The surface that the binder covered consisted mainly of two stretches of strand and their adjoining loops. It belonged to the N-terminal domain of the thiol:disulfide interchange protein DsbD from a gammaproteobacterium. All structures and binding effects described here were predicted by computation, and none is an experimental finding.

Target sequence: MIVGFFSLLSHAQIFDSNNFIPSPEEAFTLSADVENQSVLINFKLVPATYIYLDKIFLKDSKDLNINFKLLGKKKEKEDVFFGLIEIVDSDFKIKFSSENKEKISLNYQGCYENKVCYPSKMKNIIIKYDKKRISSVKID

Starting binder, a minibinder of 78 residues: MTREELLEAIRALKRRFRGNPEARAFLERAERLAREGKVSKIEAFVPKDGSGEVVFTLFVYDEERDAYLVVDEGRVRR

In silico complex, binder last:
């Protein structure tokens, strides 16, 4: 009588079930400031999150790009396809000129650990002027 | 990412890894799942652990969380 054993090998454990998965708004908290008539957008990142640097972009109401300066530490992640891509995994700021525009859209995209990646999020930056100077900036 | 963009990404990975049977098997399964709408995103990264491996990650979009949740992972040699 022959007894055969089938050994079932390990299953990939994809999900870490012991935690909240933060919402995109919980993972990435944005606030706005004005510094020397430039707009600053502050990104506060929950630990173990990161944002793709090349997926941050600003556009005006005519869908034209607005350049920004990154104030923060970049890191690299190696994508098989695109090679080294840049991420930010700690709090950072972006700084840009509003160019007399009243509405600028901001897109950003990131992930939480090896569990979740969020779609691109879009926020509107609403800028008010008093006598051609920025009087307020809001993230809508 | 559209289904068409996802399928194109998977096919490109299949070409990159055509000499690796384990990678090809994983990616063929991923392609079937993408066609069935059971996978909506793939990533492929080299971990920083010095293993010489590639990690493929499959995601499905979860409407309730507005997020792509990991549903499968495969590790293969380069």
């Amino acid at each position: 009588m022959i007894v055969g054993f089938f050994s079932l090998l390990s299953h990939a454990q994809i999900f870490d079930s012991n935690n909240f998965i933060p919402s995109p708004e919980e993972a990435f908290t944005l606030s706005a400031d004005v510094e020397n008539q430039s707009v600053l957008i502050n990104f506060k990142l929950v630990p173990a999150t990161y944002i793709y640097l090349d997926k941050i972009f600003l556009k005006d109401s005519k869908d034209l790009n607005i350049n920004f300066k990154l104030l923060g530490k970049k890191k690299e992640k190696e994508d098989v396809f695109f090679g080294l891509i840049e991420i930010v995994d700690s709090d950072f700021k972006i700084k840009f000129s509003s160019e007399n525009k009243e509405k600028i859209s901001l897109n950003y995209q990131g992930c939480y650990e090896n569990k979740v990646c969020y779609p691109s999020k879009m926020k509107n930056i609403i800028i008010k002027y008093d006598k051609k100077r920025i009087s307020s900036v809001k993230i809508d | 990412m559209t289904r068409e963009e996802l399928l194109e990404a998977i096919r490109a990975l299949k070409r990159r890894f055509r000499g690796n049977p384990e990678a090809r098997a994983f990616l063929e399964r991923a392609e079937r799942l993408a066609r069935e709408g059971k996978v909506s995103k793939i990533e492929a990264f080299v971990p920083k652990d010095g293993s010489g491996e590639v990690v493929f990650t499959l995601f499905v979009y979860d409407e309730e969380r507005d997020a792509y949740l990991v549903v499968d992972e495969g590790r293969v040699r380069r």

The binder's first strand paired with the target backbone at Glu78 and Val80, and its third strand did so at Lys115 and Cys117. Its first helix lay against target Val80 and Phe81. Each variant was made from the best binder so far, called the working design.

Between the starting binder and Tyr61Ile/Arg65Tyr, the predicted advantage lay heavily with the starting binder. Tyr61, in the second strand, had grazed target Pro119, and the loop residue Arg65 had rested against target Ile21. The variant could not be placed reliably, leaving it unclear whether the branched isoleucine or the rigid new ring was responsible.

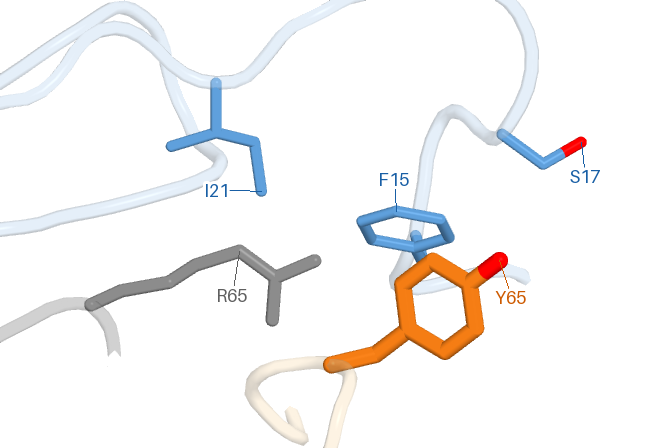
Arg65Tyr overlaid on the earlier pose near target Phe15, Ser17 and Ile21, with the old side chain gray, the new one orange and target residues blue. Throughout, dashed lines are the polar contacts of just the one model drawn; the text goes by what most predictions agree on, which may be fewer bonds.

Ala44Phe/Asp66Glu was computed to bind far worse than the working design. Ala44 had lain against target Val80 and shared backbone hydrogen bonds with it, while Asp66 had formed a salt bridge with target Lys121. No dependable complex emerged. Glutamate preserved the charge, so crowding of the strand pairing by phenylalanine was a plausible, unproven cause.

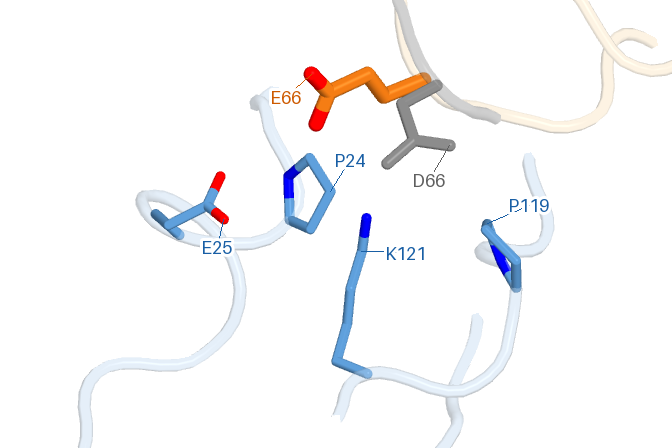
Asp66Glu overlaid on the earlier pose near target Pro119 and Lys121.

Leu13Tyr/Phe17Tyr was expected to make a much looser binder. Both helix residues had brushed target Val80, and Leu13 also reached target Phe81. The variant's placement was uncertain, but added bulk and two hydroxyl groups may have suited this nonpolar patch poorly.

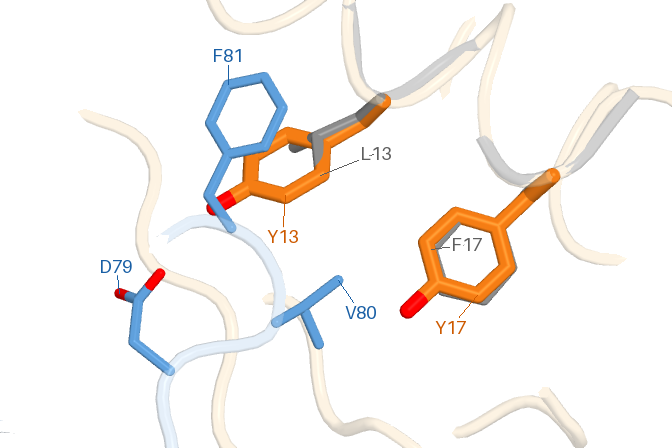
Leu13Tyr/Phe17Tyr overlaid on the earlier pose near target Val80 and Phe81.

Set beside Phe45Lys/Asp72Ile, the working design was by far the better predicted binder. Phe45, in the first strand, had spread across target Lys77, Glu78, Asp79 and Ile85, whereas Asp72, in the third, had no lasting contact. A flexible lysine probably could not replace the ring's broad face, although no trustworthy pose was available to confirm this.

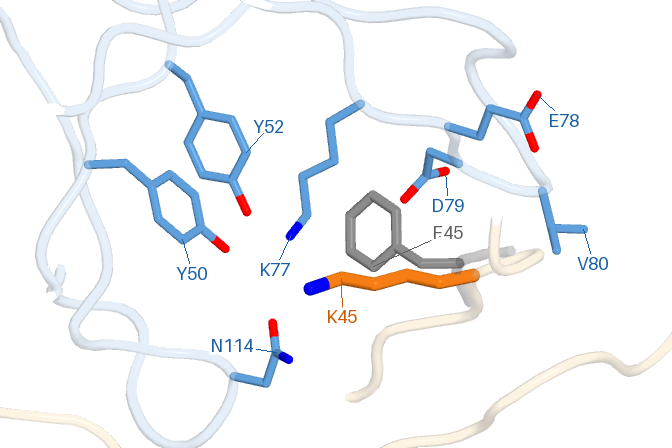
Phe45Lys near target Lys77, Glu78 and Asp79.

The modelled binding of Arg16Gln was worse than that of the working design. From the helix, Arg16 had leaned on target Val80 and hydrogen-bonded to its backbone. Glutamine lost the bond and kept only a glancing contact, suggesting that the site needed arginine's reach.

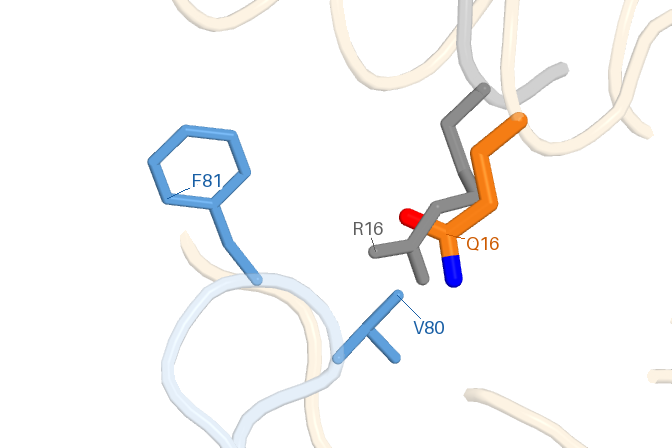
Arg16Gln near target Val80 and Phe81.

Leu13Phe/Glu73Arg was predicted to loosen binding greatly. It put a ring where Leu13 had skimmed target Val80 and Phe81, and reversed a third-strand charge that had no stable partner on the target. With no credible pose, the two effects could not be separated, though this was the second aromatic at position 13 to accompany a large loss.

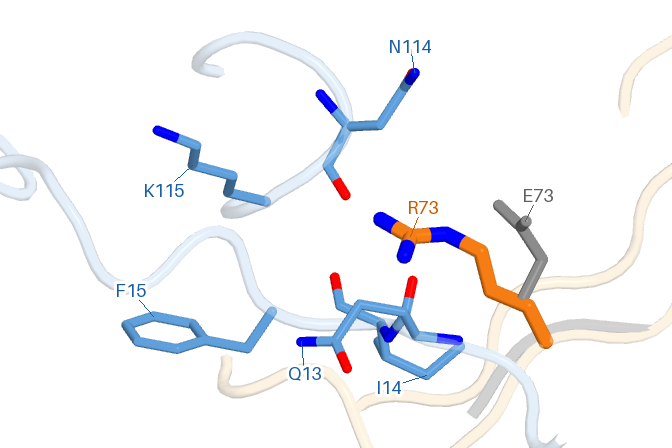
Glu73Arg overlaid on the earlier pose near target Asn114 and Lys115.

Of the working design and Phe59Trp, the calculations strongly preferred the working design. Phe59, in the second strand, had sat against target Cys117. This mutation alone left the binding mode unresolved, perhaps because the larger indole did not fit beside the paired strands.

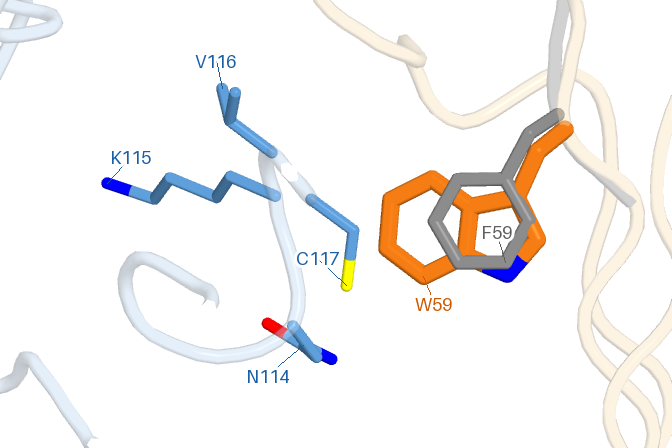
Phe59Trp near target Lys115, Val116 and Cys117.

Phe45Leu/Val70Ala was judged far worse in predicted binding, and its position on the target was indeterminate. It shrank both the ring covering target Lys77 to Asp79 and the third-strand valine that had touched target Asn114 and Lys115. Lost contact area may have mattered, but the pair did not reveal where.

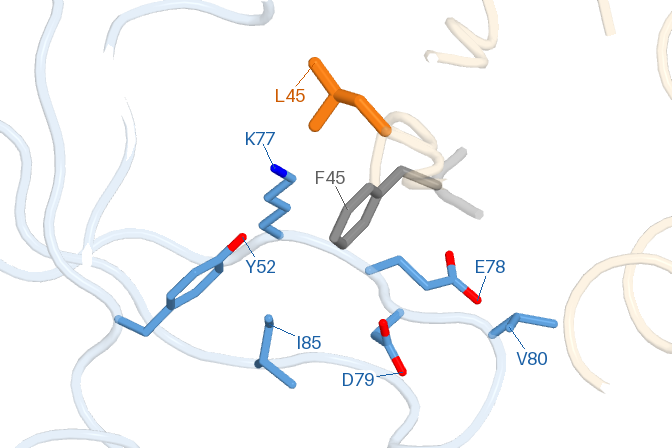
Phe45Leu near target Lys77, Glu78, Asp79 and Ile85.

Lys41Met was expected to make a tighter binder, and it became the working design. In the first strand, Lys41 had grazed target Gln109 and Cys117; methionine kept only the light contact with Cys117. The contacts did not explain the gain, though an uncharged chain may have been easier to accommodate beside the cysteine.

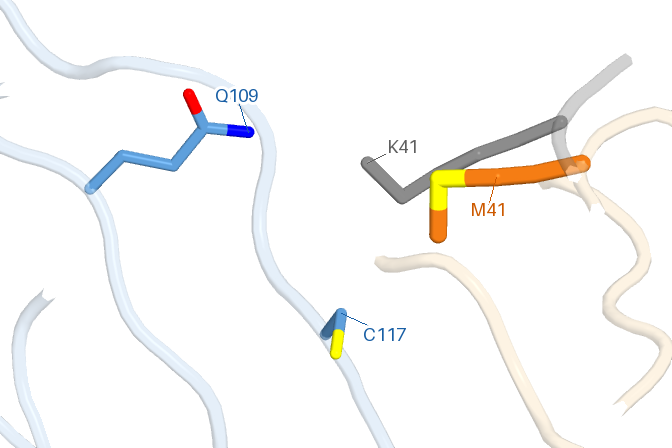
Lys41Met near target Gln109 and Cys117.

Against Leu69His/Val70Pro, the working design was much the stronger binder in prediction. Leu69 had lain against target Val116, and Val70 had paired with the backbone of target Lys115. No reliable arrangement was found. Proline lacks an amide hydrogen and probably disrupted the pairing, while histidine brought polarity to a nonpolar contact.

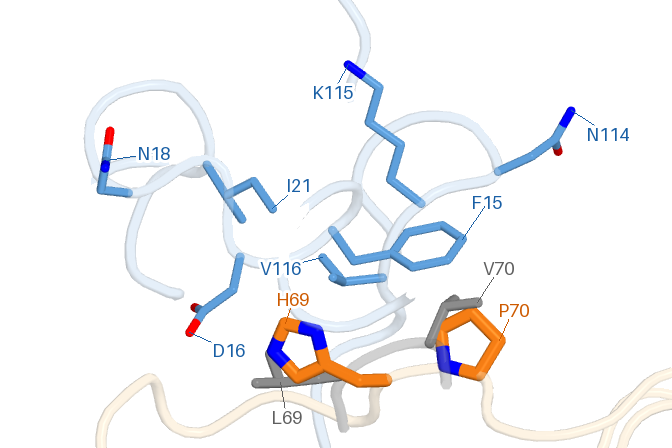
Leu69His/Val70Pro near target Asn114, Lys115 and Val116.

The computed binding of Glu53Ser was about equal to that of the working design, which was retained. Neither side chain at this second-strand position engaged the target steadily, consistent with the charge being dispensable.

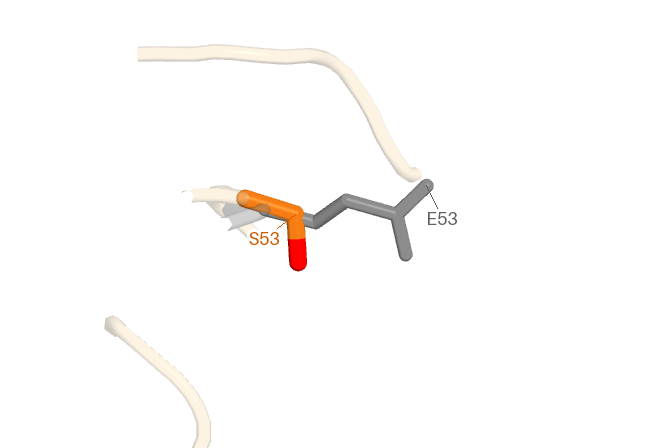
Glu53Ser, with no target residue close enough to be drawn.

Ala9Arg/Glu43Gln was predicted to tighten binding and was carried forward. In the helix, Ala9 had just reached target Phe81, whereas the longer arginine lay against target Phe82. In the first strand, Gln43 preserved the hydrogen bond to target Tyr52 without glutamate's charge. Binder Met41 also settled against target Cys117, while binder Arg65 and Asp66 lost their contacts with target Ile21 and Pro119, respectively. Either mutation, or both, could have supplied the gain.

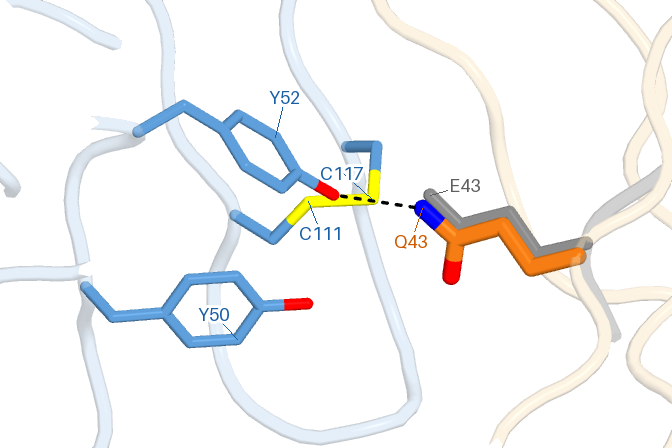
Glu43Gln near target Tyr50, Tyr52, Cys111 and Cys117.

Neither Lys14Arg nor the working design emerged as the better predicted binder, so lysine stayed. The exchange conserved a positive charge at a helix position that made no persistent target contact in either form.

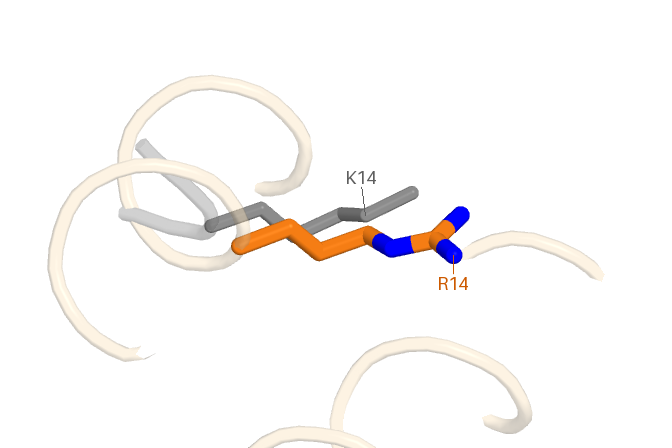
Lys14Arg, with no target residue close enough to be drawn.

Ala12Asp was judged roughly equivalent in modelled binding and was not adopted. The helix methyl group had rested on target Phe81, which aspartate only brushed. That contact apparently contributed little, or its weakening was offset.

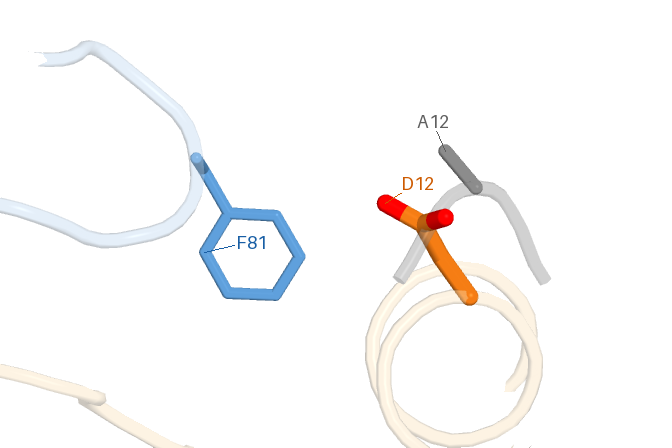
Ala12Asp near target Phe81.

Ala44Glu was expected to give a far looser binder, and it yielded no convincing complex. It placed a longer, charged side chain where alanine had fitted against target Val80, close to the acidic target Asp79. Together with the earlier phenylalanine variant, this suggested that the site had little room.

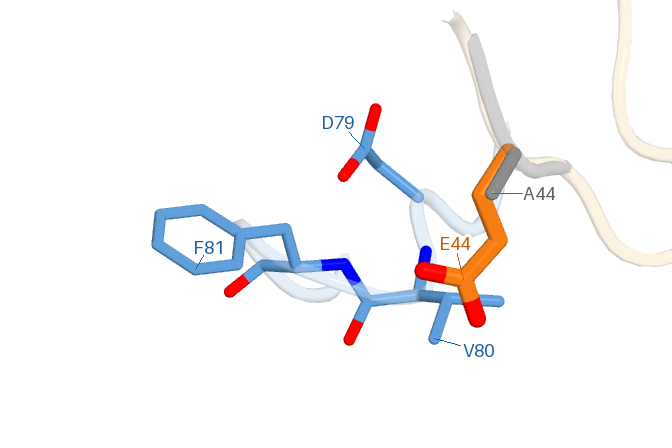
Ala44Glu overlaid on the earlier pose near target Asp79, Val80 and Phe81.

Between Arg16Val/Phe59Val and the working design, the prediction favored the working design by a wide margin. Val16 lost arginine's hydrogen bond to target Val80 and met target Phe81 instead. Val59 left target Cys117 and only skimmed target Lys115 and Val116. The binder shifted, making new contacts along target Asn114 to Cys117 but losing the bonds from Gln43 to target Tyr52 and from Ala44 to target Val80. Shortening two anchoring side chains had probably let it slip.

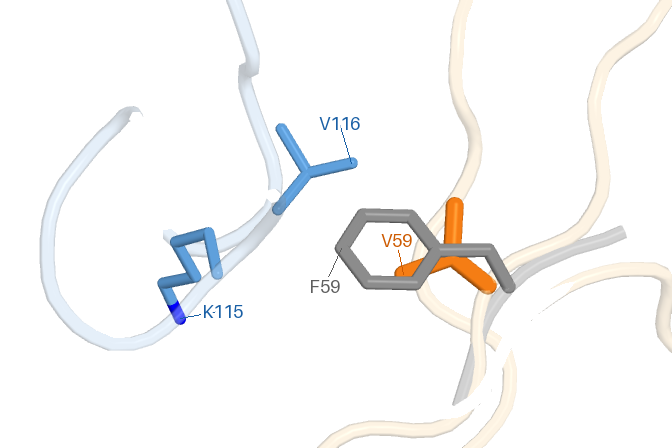
Phe59Val near target Lys115 and Val116, with the old binder overlaid on the new pose.

Tyr61Met/Val70Ala was computed to bind better and became the working design. Flexible Met61 fitted against target Pro119, which tyrosine had only grazed, and Ala70 kept both the backbone pairing and the contact with target Lys115. Binder Asp66 regained target Pro119, and binder Glu73 formed a hydrogen bond to target Asn114. Neither mutation could be credited alone. Alanine's acceptance here did point to Phe45Leu as the likelier cause of that earlier pair's loss, although the background had changed.

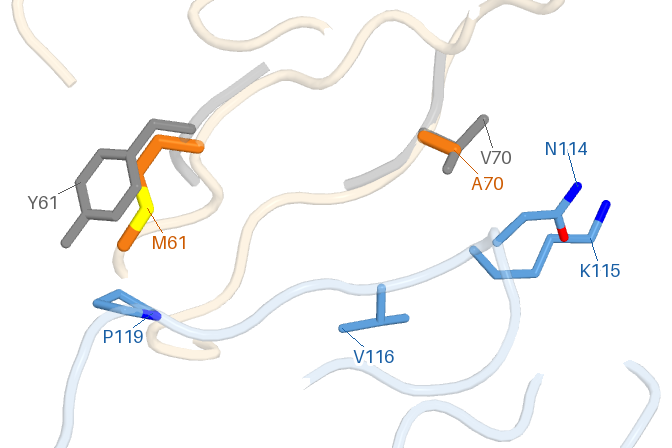
Tyr61Met/Val70Ala near target Asn114, Lys115, Val116 and Pro119.

Met41Leu/Val60Leu was predicted to bind neither tighter nor looser, and the working design stood. Leucine touched target Cys117 more lightly than methionine had, position 60 in the second strand remained out of steady contact, and binder Asp66 lost its contact with target Pro119. These small losses evidently mattered little.

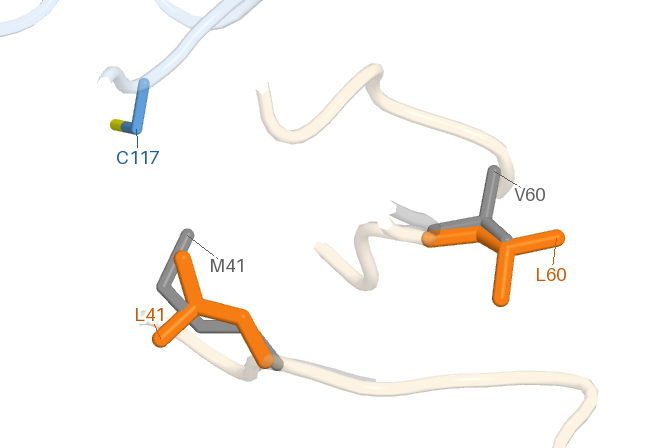
Met41Leu/Val60Leu near target Cys117.

The best design overall carried Ala9Arg/Lys41Met/Glu43Gln/Tyr61Met/Val70Ala. It was predicted to bind far better than the starting binder, with a confidently modelled interface in which its Arg9 lay against target Phe81.

Final sequence: MTREELLERIRALKRRFRGNPEARAFLERAERLAREGKVSMIQAFVPKDGSGEVVFTLFVMDEERDAYLAVDEGRVRR

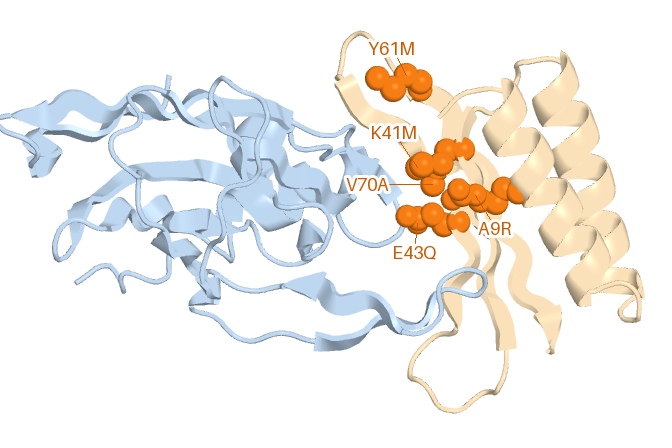
The final complex, with the target pale blue, the binder pale orange and side chains that differ from the start as orange spheres.

The predictions favored a binder that preserved both strand pairings, through its residues 44 and 46 to target Val80 and Glu78, and through 68 and 70 to target Cys117 and Lys115. Around the first pairing, they favored a small side chain at binder position 44, arginine at 16 to reach the target Val80 backbone and, less certainly, phenylalanine at 45 and leucine at 13. Around the second, they favored phenylalanine at 59 and an uncharged, nonpolar chain at 41, both beside target Cys117. Arg9 with Gln43, and Met61 with Ala70, were supported only as pairs, while positions 12, 14, 53 and 60 tolerated the changes tried.

The predictions argued against bulk or charge at binder position 44, a shorter side chain at 16 and tryptophan at 59. On the weaker evidence of paired mutations, they also disfavored aromatic rings at 13, loss of the ring at 45 or 59, and proline at 70.